How does a small protein cover a surface where oily side chains, exposed backbone and charges of both signs sit close together? That is the problem this site on a Propionibacteriaceae shikimate kinase poses for a 64-residue, two-helix minibinder. Every structure and binding outcome here is predicted, not measured.

Target: MAELPETLVLVGAPGAGKSTIGVKLAQRLDLPFTDVDDLVAERAGMPIPEIFLSRGEAAFRELERDVTLETIGRPGVVSLGGGSVMNDQIRAALAGVHVIWLDVSAHHASRRVGITGNDRPLLAGNVHSTMVKLLNQRQPLYREVATTRVDTNGLKANAVVRLVLAELGIPAGEEN

Starting binder: MDDDKREAKEFIDFAFEVASELKKQVKEAKNKKSESSEETLEELIEEFKEFLKFYKDIKKKFFQ

Predicted structure:
Amino acid sequence: MAELPETLVLVGAPGAGKSTIGVKLAQRLDLPFTDVDDLVAERAGMPIPEIFLSRGEAAFRELERDVTLETIGRPGVVSLGGGSVMNDQIRAALAGVHVIWLDVSAHHASRRVGITGNDRPLLAGNVHSTMVKLLNQRQPLYREVATTRVDTNGLKANAVVRLVLAELGIPAGEEN
Amino acid sequence: MDDDKREAKEFIDFAFEVASELKKQVKEAKNKKSESSEETLEELIEEFKEFLKFYKDIKKKFFQ
């Protein structure tokens, strides 16, 4: 019987479902779940978009770094913000940690949330090309820190959880 | 919490990261005093305003 790691860290691009998968995974394992983005918002006293608007990205990244470094040692499932891997200190702290990369394409992430449909977010022109640039910069960093890669494209959350459990050597439960 | 809401939140947060990066790029281009960079800044501001309106609507719909 494989021993379960004390801490499981989830990384991946925005829209990979890190929080959704993390909550479900933690429930299946009877472990706590921690979402670093929630802790960042809690410490700031405001949602992350408001941090960007009122304090700027540099302030957000400093807070994200501090909260992440304090949190990745917690037992259970820990979900990191999608951009946290850009920080060298965070990547160094992930050495020796069991890190699961939930891999998703920008296309699948957008369709899951319906943002490109009738709700039409304004991600066009310069915003779209910059999005692609940031995702391309992050991809090798997710790969660098990951112990395990799980392809989430085309899969619903419960199927992804089953794949993660299989990678951990834990019998998958009833598919829901 | 709804799984769709969690995923939408992640994507919206990333959109602000993207907008922040564009703002930096336009500021750098503006320091070169180019007409193109001022038009890009105006476009980004308008795109960002429309995105904020969309964010407020999503916030009411998914995160109340």
């Amino acid at each position: 019987m494989a021993e379960l790691p004390e801490t499981l860290v989830l990384v991946g691009a925005p829209g990979a479902g890190k929080s959704t998968i993390g909550v479900k995974l933690a429930q299946r394992l009877d472990l706590p779940f921690t979402d670093v983005d929630d802790l960042v918002a809690e410490r700031a006293g405001m949602p992350i978009p408001e941090i960007f608007l009122s304090r700027g990205e540099a302030a957000f990244r400093e807070l994200e770094r501090d909260v992440t470094l304090e949190t990745i040692g917690r037992p259970g499932v820990v979900s990191l913000g999608g951009g946290s891997v850009m920080n060298d200190q965070i990547r160094a702290a992930l050495a020796g940690v069991h890190v699961i990369w939930l891999d998703v394409s920008a296309h699948h992430a957008s369709r899951r949330v319906g943002i490109t449909g009738n709700d039409r977010p304004l991600l066009a022109g310069n915003v779209h090309s910059t999005m692609v640039k940031l995702l391309n910069q992050r991809q090798p960093l997710y790969r660098e820190v990951a112990t395990t890669r799980v392809d989430t494209n085309g899969l619903k959350a419960n199927a992804v959880v089953r794949l993660v459990l299989a990678e951990l050597g834990i019998p998958a439960g009833e598919e829901n | 919490m709804d799984d769709d809401k969690r995923e939408a939140k992640e994507f919206i947060d990333f959109a602000f990261e993207v907008a922040s990066e564009l703002k930096k790029q336009v500021k750098e281009a503006k320091n070169k005093k180019s007409e193109s960079s001022e038009e890009t800044l105006e476009e980004l501001i308008e795109e960002f305003k429309e995105f904020l309106k969309f964010y407020k609507d999503i916030k009411k719909k998914f995160f109340q």

Each mutant is built from and compared with the reference, the best design so far. Replacements always refer to the binder.

## Mutant 1

Problem: What does F14R do in helix 1?

Solution: It brings a predicted loss. The phenylalanine nestles among target P14, M131, L134, L135 and R138, a largely oily pocket that probably disfavors a charge. The mutant cannot be placed reliably, so its contacts are unknown.

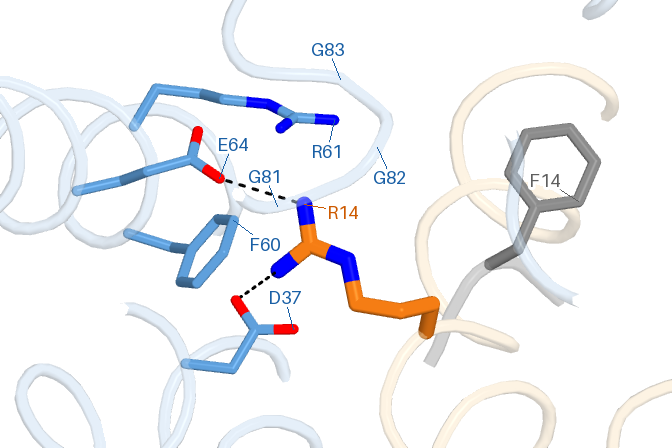
F14R, with the old side chain gray, the new one orange, and target residues including D37, R61 and E64 blue. Each close-up shows one of several predicted models, with close polar atoms joined by dashes; some don't hold up in repeat predictions, and the text doesn't count them.

## Mutant 2

Problem: How does S20E+L22E+Y55F, spanning both helices, fare?

Solution: The predicted loss is large. Originally, binder S20 hydrogen-bonds to target E57, L22 touches target N126 and V127, and Y55 meets target P49. A new acid beside E57 could be repelled, but no trustworthy pose emerges and the replacements cannot be judged separately.

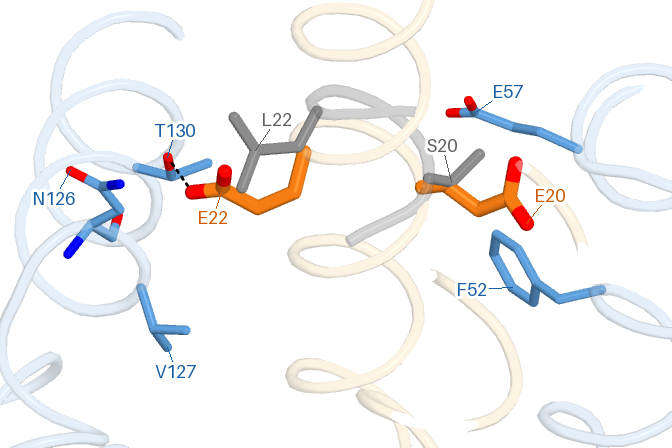
S20E and L22E with target F52, E57, N126 and V127.

## Mutant 3

Problem: What follows from F11Y+F14V+V18P in helix 1?

Solution: A large predicted loss, with no dependable pose. In the reference, F11 contacts target V113, I115 and L123, while F14 and V18 both reach target M131. Valine shrinks the hydrophobic surface, tyrosine adds polarity and proline tends to break helices; any could contribute.

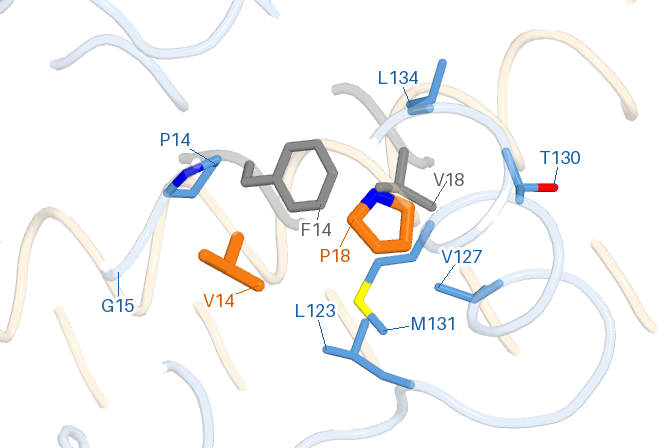
F14V and V18P laid onto the earlier pose, with target P14, V127, M131 and L134.

## Mutant 4

Problem: Where does D13H+F16A+E47D take the design?

Solution: To a predicted gain, and all three replacements carry forward. On helix 1, histidine turns a like-charge encounter with target D37 into a hydrogen bond, while alanine keeps target P49 and F52 but gives up L53. On helix 2, E47 only grazed the target, whereas the shorter D47 rests against target A124 and hydrogen-bonds to the side chain and backbone of N126. Better polar pairing is a plausible cause, though no replacement is isolated.

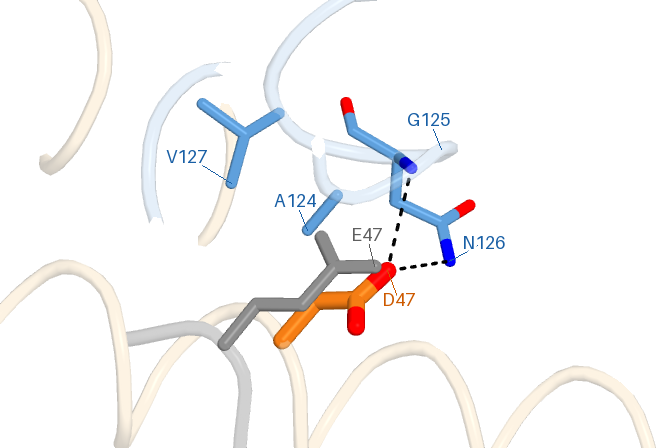
E47D, with the old binder laid onto the new pose beside target A124, N126 and V127.

## Mutant 5

Problem: Does the added hydroxyl of F14Y matter?

Solution: Yes, it gives a predicted loss. Tyrosine hydrogen-bonds to the backbone of target M131 but loses contact with L135. Together with F14R, this suggests that the pocket prefers a wholly nonpolar side chain.

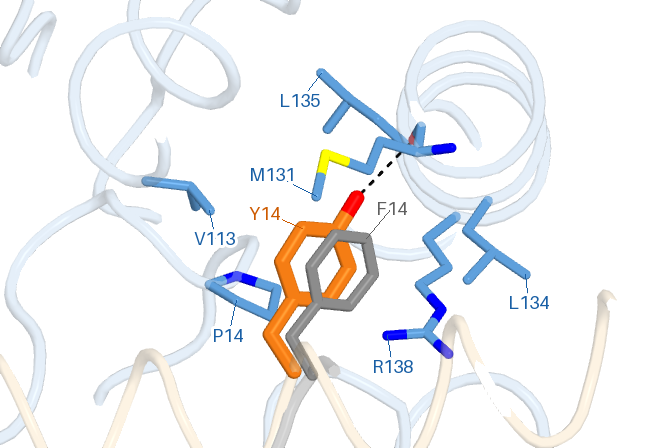
F14Y among target P14, M131, L134 and L135.

## Mutant 6

Problem: What comes of A8L+K9R+H13F in helix 1?

Solution: Predicted binding is about level, and the reference stays. Leucine only brushes target V113, and arginine keeps the salt bridge to target D38 while adding D35. Phenylalanine covers target D37, I48 and P49 without histidine's hydrogen bond, so that bond may be dispensable or offset by the other changes.

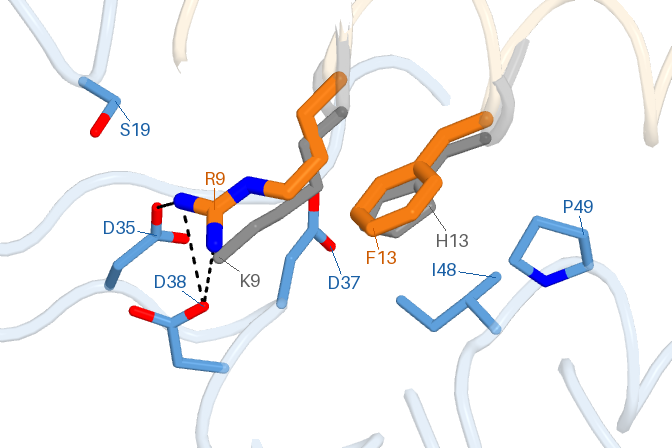
H13F and K9R with target D35, D37, D38 and I48.

## Mutant 7

Problem: What happens when E10D shortens an acid on helix 1?

Solution: The prediction hardly moves, so E10 remains. Aspartate loses the hydrogen bond to target K18's backbone but keeps the K18 salt bridge and the bond to G15's backbone, and it touches target P14. The shorter acid apparently does much the same job.

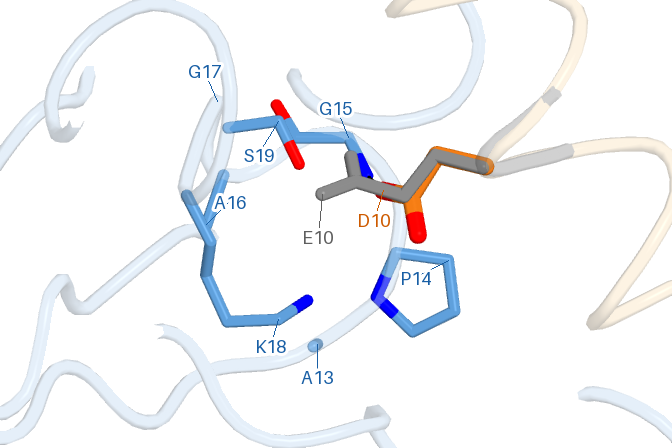
E10D beside target P14, G15 and K18.

## Mutant 8

Problem: How does Y55F, on helix 2, behave alone?

Solution: It delivers a large predicted gain and becomes the reference. Phenylalanine keeps target P49 and adds L53, while binder K56 and K59 also settle against this patch. Removing the hydroxyl probably suits these nonpolar neighbors. Mutant 2's loss now points toward its glutamates, although its background differed.

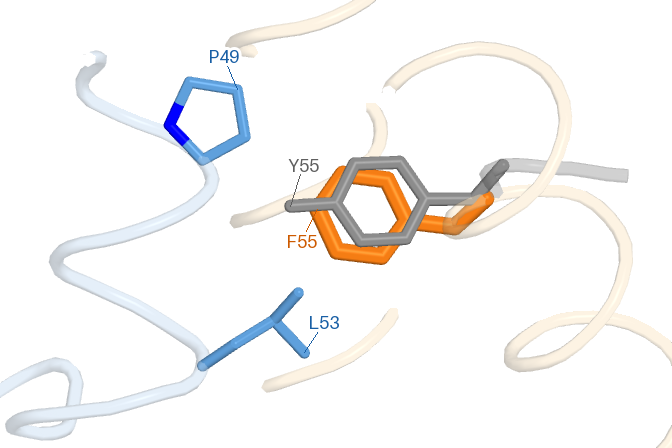
Y55F with target P49 and L53.

## Mutant 9

Problem: What does D47S+F54Y+K59Y do to helix 2?

Solution: A large predicted loss results. Serine still hydrogen-bonds to target N126 but releases its backbone and A124. Binder Y54 keeps target L122 but loses P121, and Y59 trades lysine's salt bridge with target E50 for a hydrogen bond. Their shares in the loss are unclear.

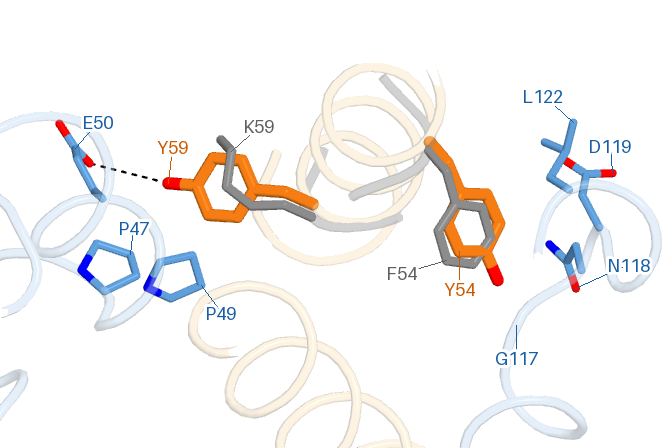
K59Y and F54Y with target P47, P49, E50 and L122.

## Mutant 10

Problem: How does F51V on helix 2 compare?

Solution: It shows a large predicted loss. Phenylalanine spans target L122 and V127, whereas valine reaches only V127, and binder F11 also parts from L122. Valine is hydrophobic too, but seems too short to fill this space.

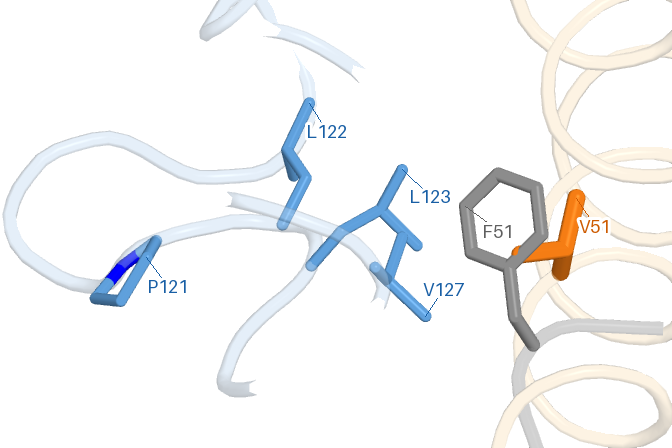
F51V near target L122 and V127.

## Mutant 11

Problem: What if F11M swaps a helix 1 ring for a flexible chain?

Solution: The mutant takes a large predicted loss. Methionine retains target V113 but touches R112 instead of L122, and binder F54 loses target P121. The flat ring may help organize the packing of both helices.

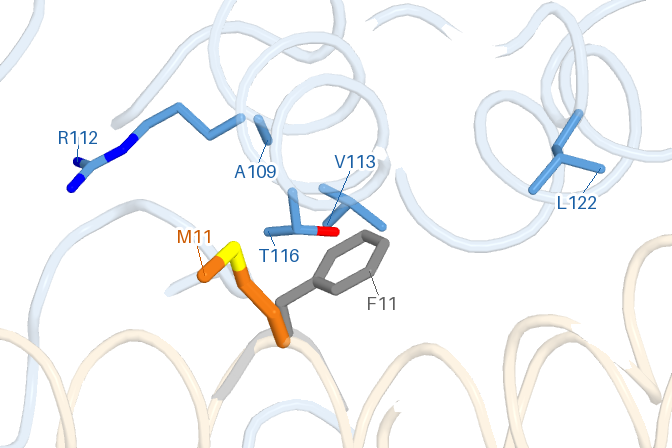
F11M with target R112, V113 and L122.

## Mutant 12

Problem: What is the effect of L22V on helix 1?

Solution: One carbon fewer brings a large predicted loss. Leucine lies against target N126 and T130, while valine keeps only T130. Binder F11 and F54 also lose target L122, suggesting that the effect spreads across the interface.

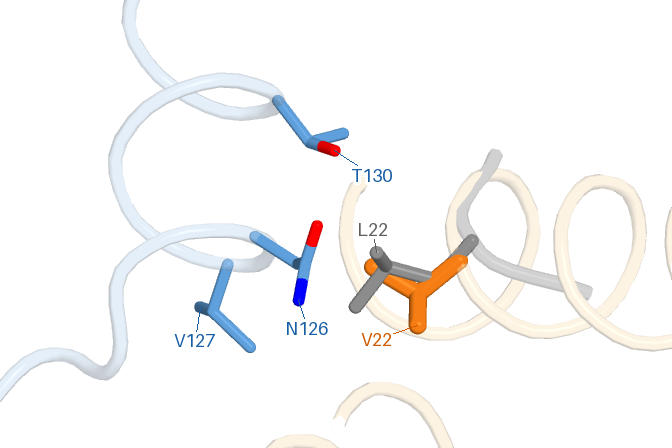
L22V beside target N126, V127 and T130.

## Mutant 13

Problem: How does E21I, from acidic to hydrophobic, turn out?

Solution: As a large predicted loss. This helix 1 glutamate leans on target T130 and L134 and forms a salt bridge with K133. Isoleucine keeps L134 and meets target E57, but loses T130 and the charge pairing, a likely cost.

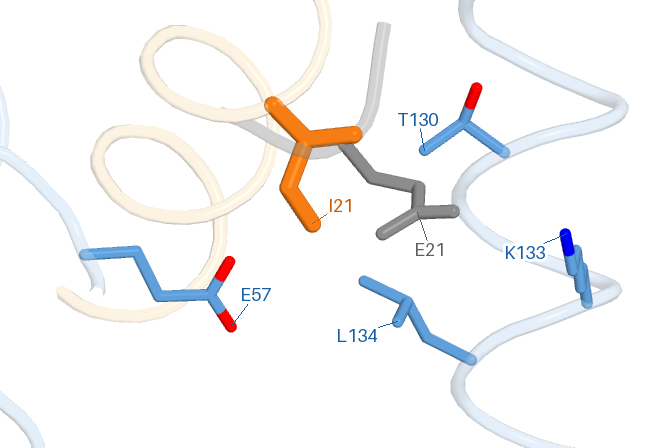
E21I with target E57, T130, K133 and L134.

## Mutant 14

Problem: What about E17Y, one helical turn earlier?

Solution: Here too the predicted loss is large. Glutamate sits near the like-charged target E57 but forms salt bridges with R61 and R138. Tyrosine hydrogen-bonds to E57 and touches both arginines, yet this apparently cannot replace the charge.

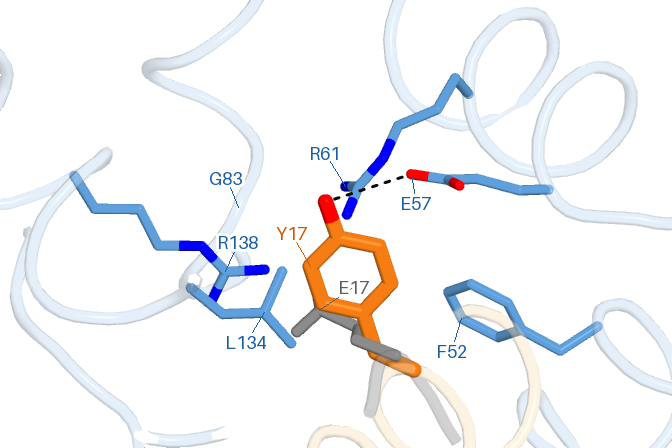
E17Y among target F52, E57, R61 and R138.

## Mutant 15

Problem: What does E7Y+A8E+E10S change early in helix 1?

Solution: Predicted binding is roughly unchanged, and the reference stands. Serine touches target P14 but surrenders glutamate's backbone hydrogen bonds to G15, G17, K18 and S19. Position 7, previously marginal, now meets target G114 and I115 and hydrogen-bonds to D119, while position 8 shifts from target I115 to V113. These changes may cancel.

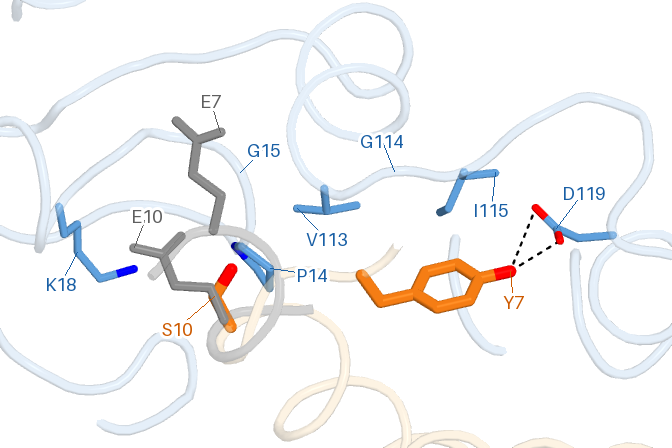
E10S and E7Y with target P14, K18, I115 and D119.

## Mutant 16

Problem: How does helix 2 respond to F54M?

Solution: With a large predicted loss. The ring covers target P121 and L122, but methionine holds only L122, and binder F55 loses target L53. Aromatic rings often stack well against proline, which may explain the preference.

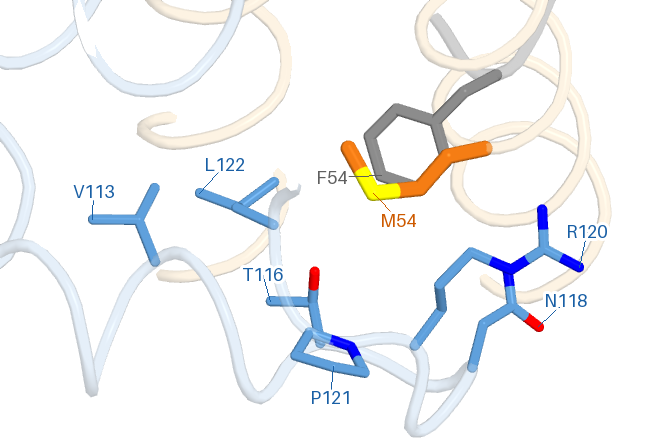
F54M near target P121 and L122.

## Mutant 17

Problem: What does A8E+E10D+L22V yield?

Solution: It yields a large predicted loss. Position 8 leaves target I115, and valine again loses target N126. Aspartate pairs with target K18 but drops the backbone hydrogen bonds and approaches the like-charged D37. Given its result alone, L22V could account for much of the loss.

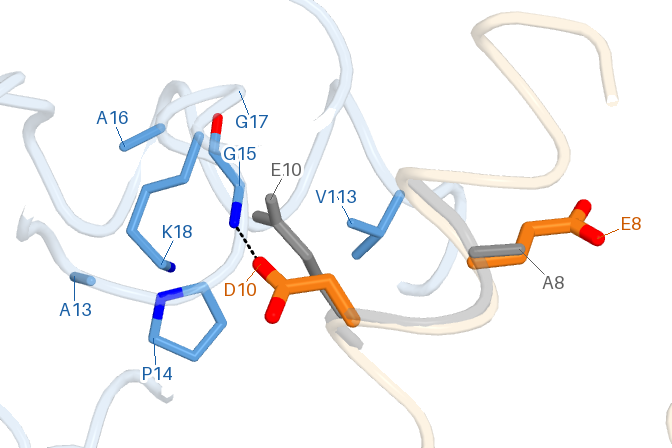
E10D and A8E with target P14, K18 and V113.

## Mutant 18

Problem: How does S36K+L44R+F63A, in the loop and helix 2, perform?

Solution: The outcome is a large predicted loss. Loop position 36 has no lasting target contact before or after. Arginine, like leucine, touches target N126, but binder D47 loses its bond to that residue's backbone. Alanine gives up the ring's contacts with target P47 and P49. Either disruption could matter.

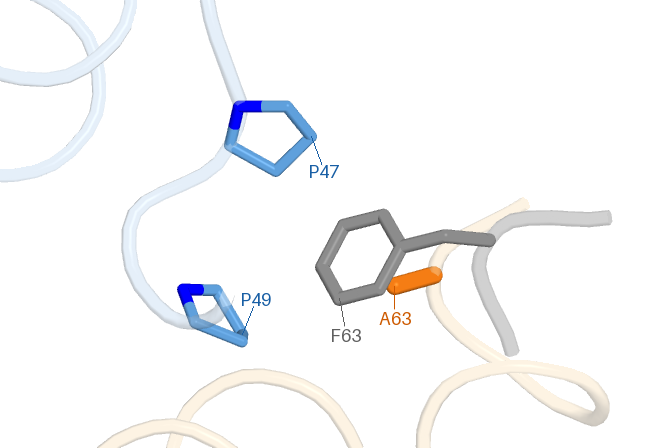
F63A with target P47 and P49.

## Mutant 19

Problem: What happens with E17F+E21D+L44R?

Solution: There is a large predicted loss, and the pose is too uncertain to read. In the reference, E17 pairs with target R61 and R138, E21 pairs with target K133, and L44 touches target N126. Removing the charge at position 17 is a plausible contributor, as with E17Y.

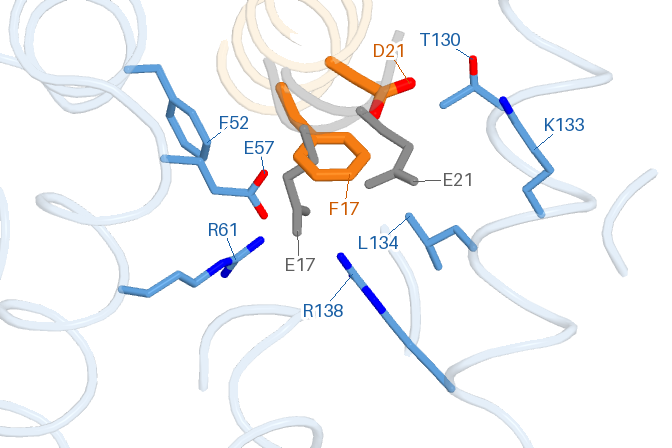
E17F and E21D with target R61, K133 and R138.

## What the target wants

The best design overall is mutant 8, which carries D13H+F16A+E47D+Y55F and shows a large predicted gain over the start, with a confidently modelled interface.

Final binder: MDDDKREAKEFIHFAAEVASELKKQVKEAKNKKSESSEETLEELIEDFKEFLKFFKDIKKKFFQ

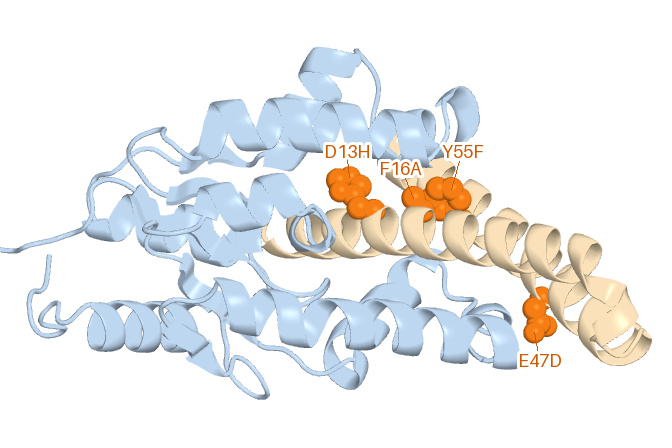
The final complex, with the target pale blue, the binder pale orange and side chains changed from the start as orange spheres.

The predictions favor phenylalanines on both binder helices: F14 in the pocket around target M131, F11, F51 and F54 around target L122, and F55 against target P49 and L53. They also favor leucine's reach at binder position 22, and glutamates at 17 and 21 facing target R61, R138 and K133. Binder H13 and D47 supply hydrogen bonds, though their predicted benefit appears only as a group with A16.

Binder positions 7 to 10 look more tolerant. Elsewhere, the predictions argue against swapping the central rings for smaller or flexible chains, putting a hydroxyl at 14 or 55 or a positive charge at 14, and neutralizing the glutamates at 17 and 21.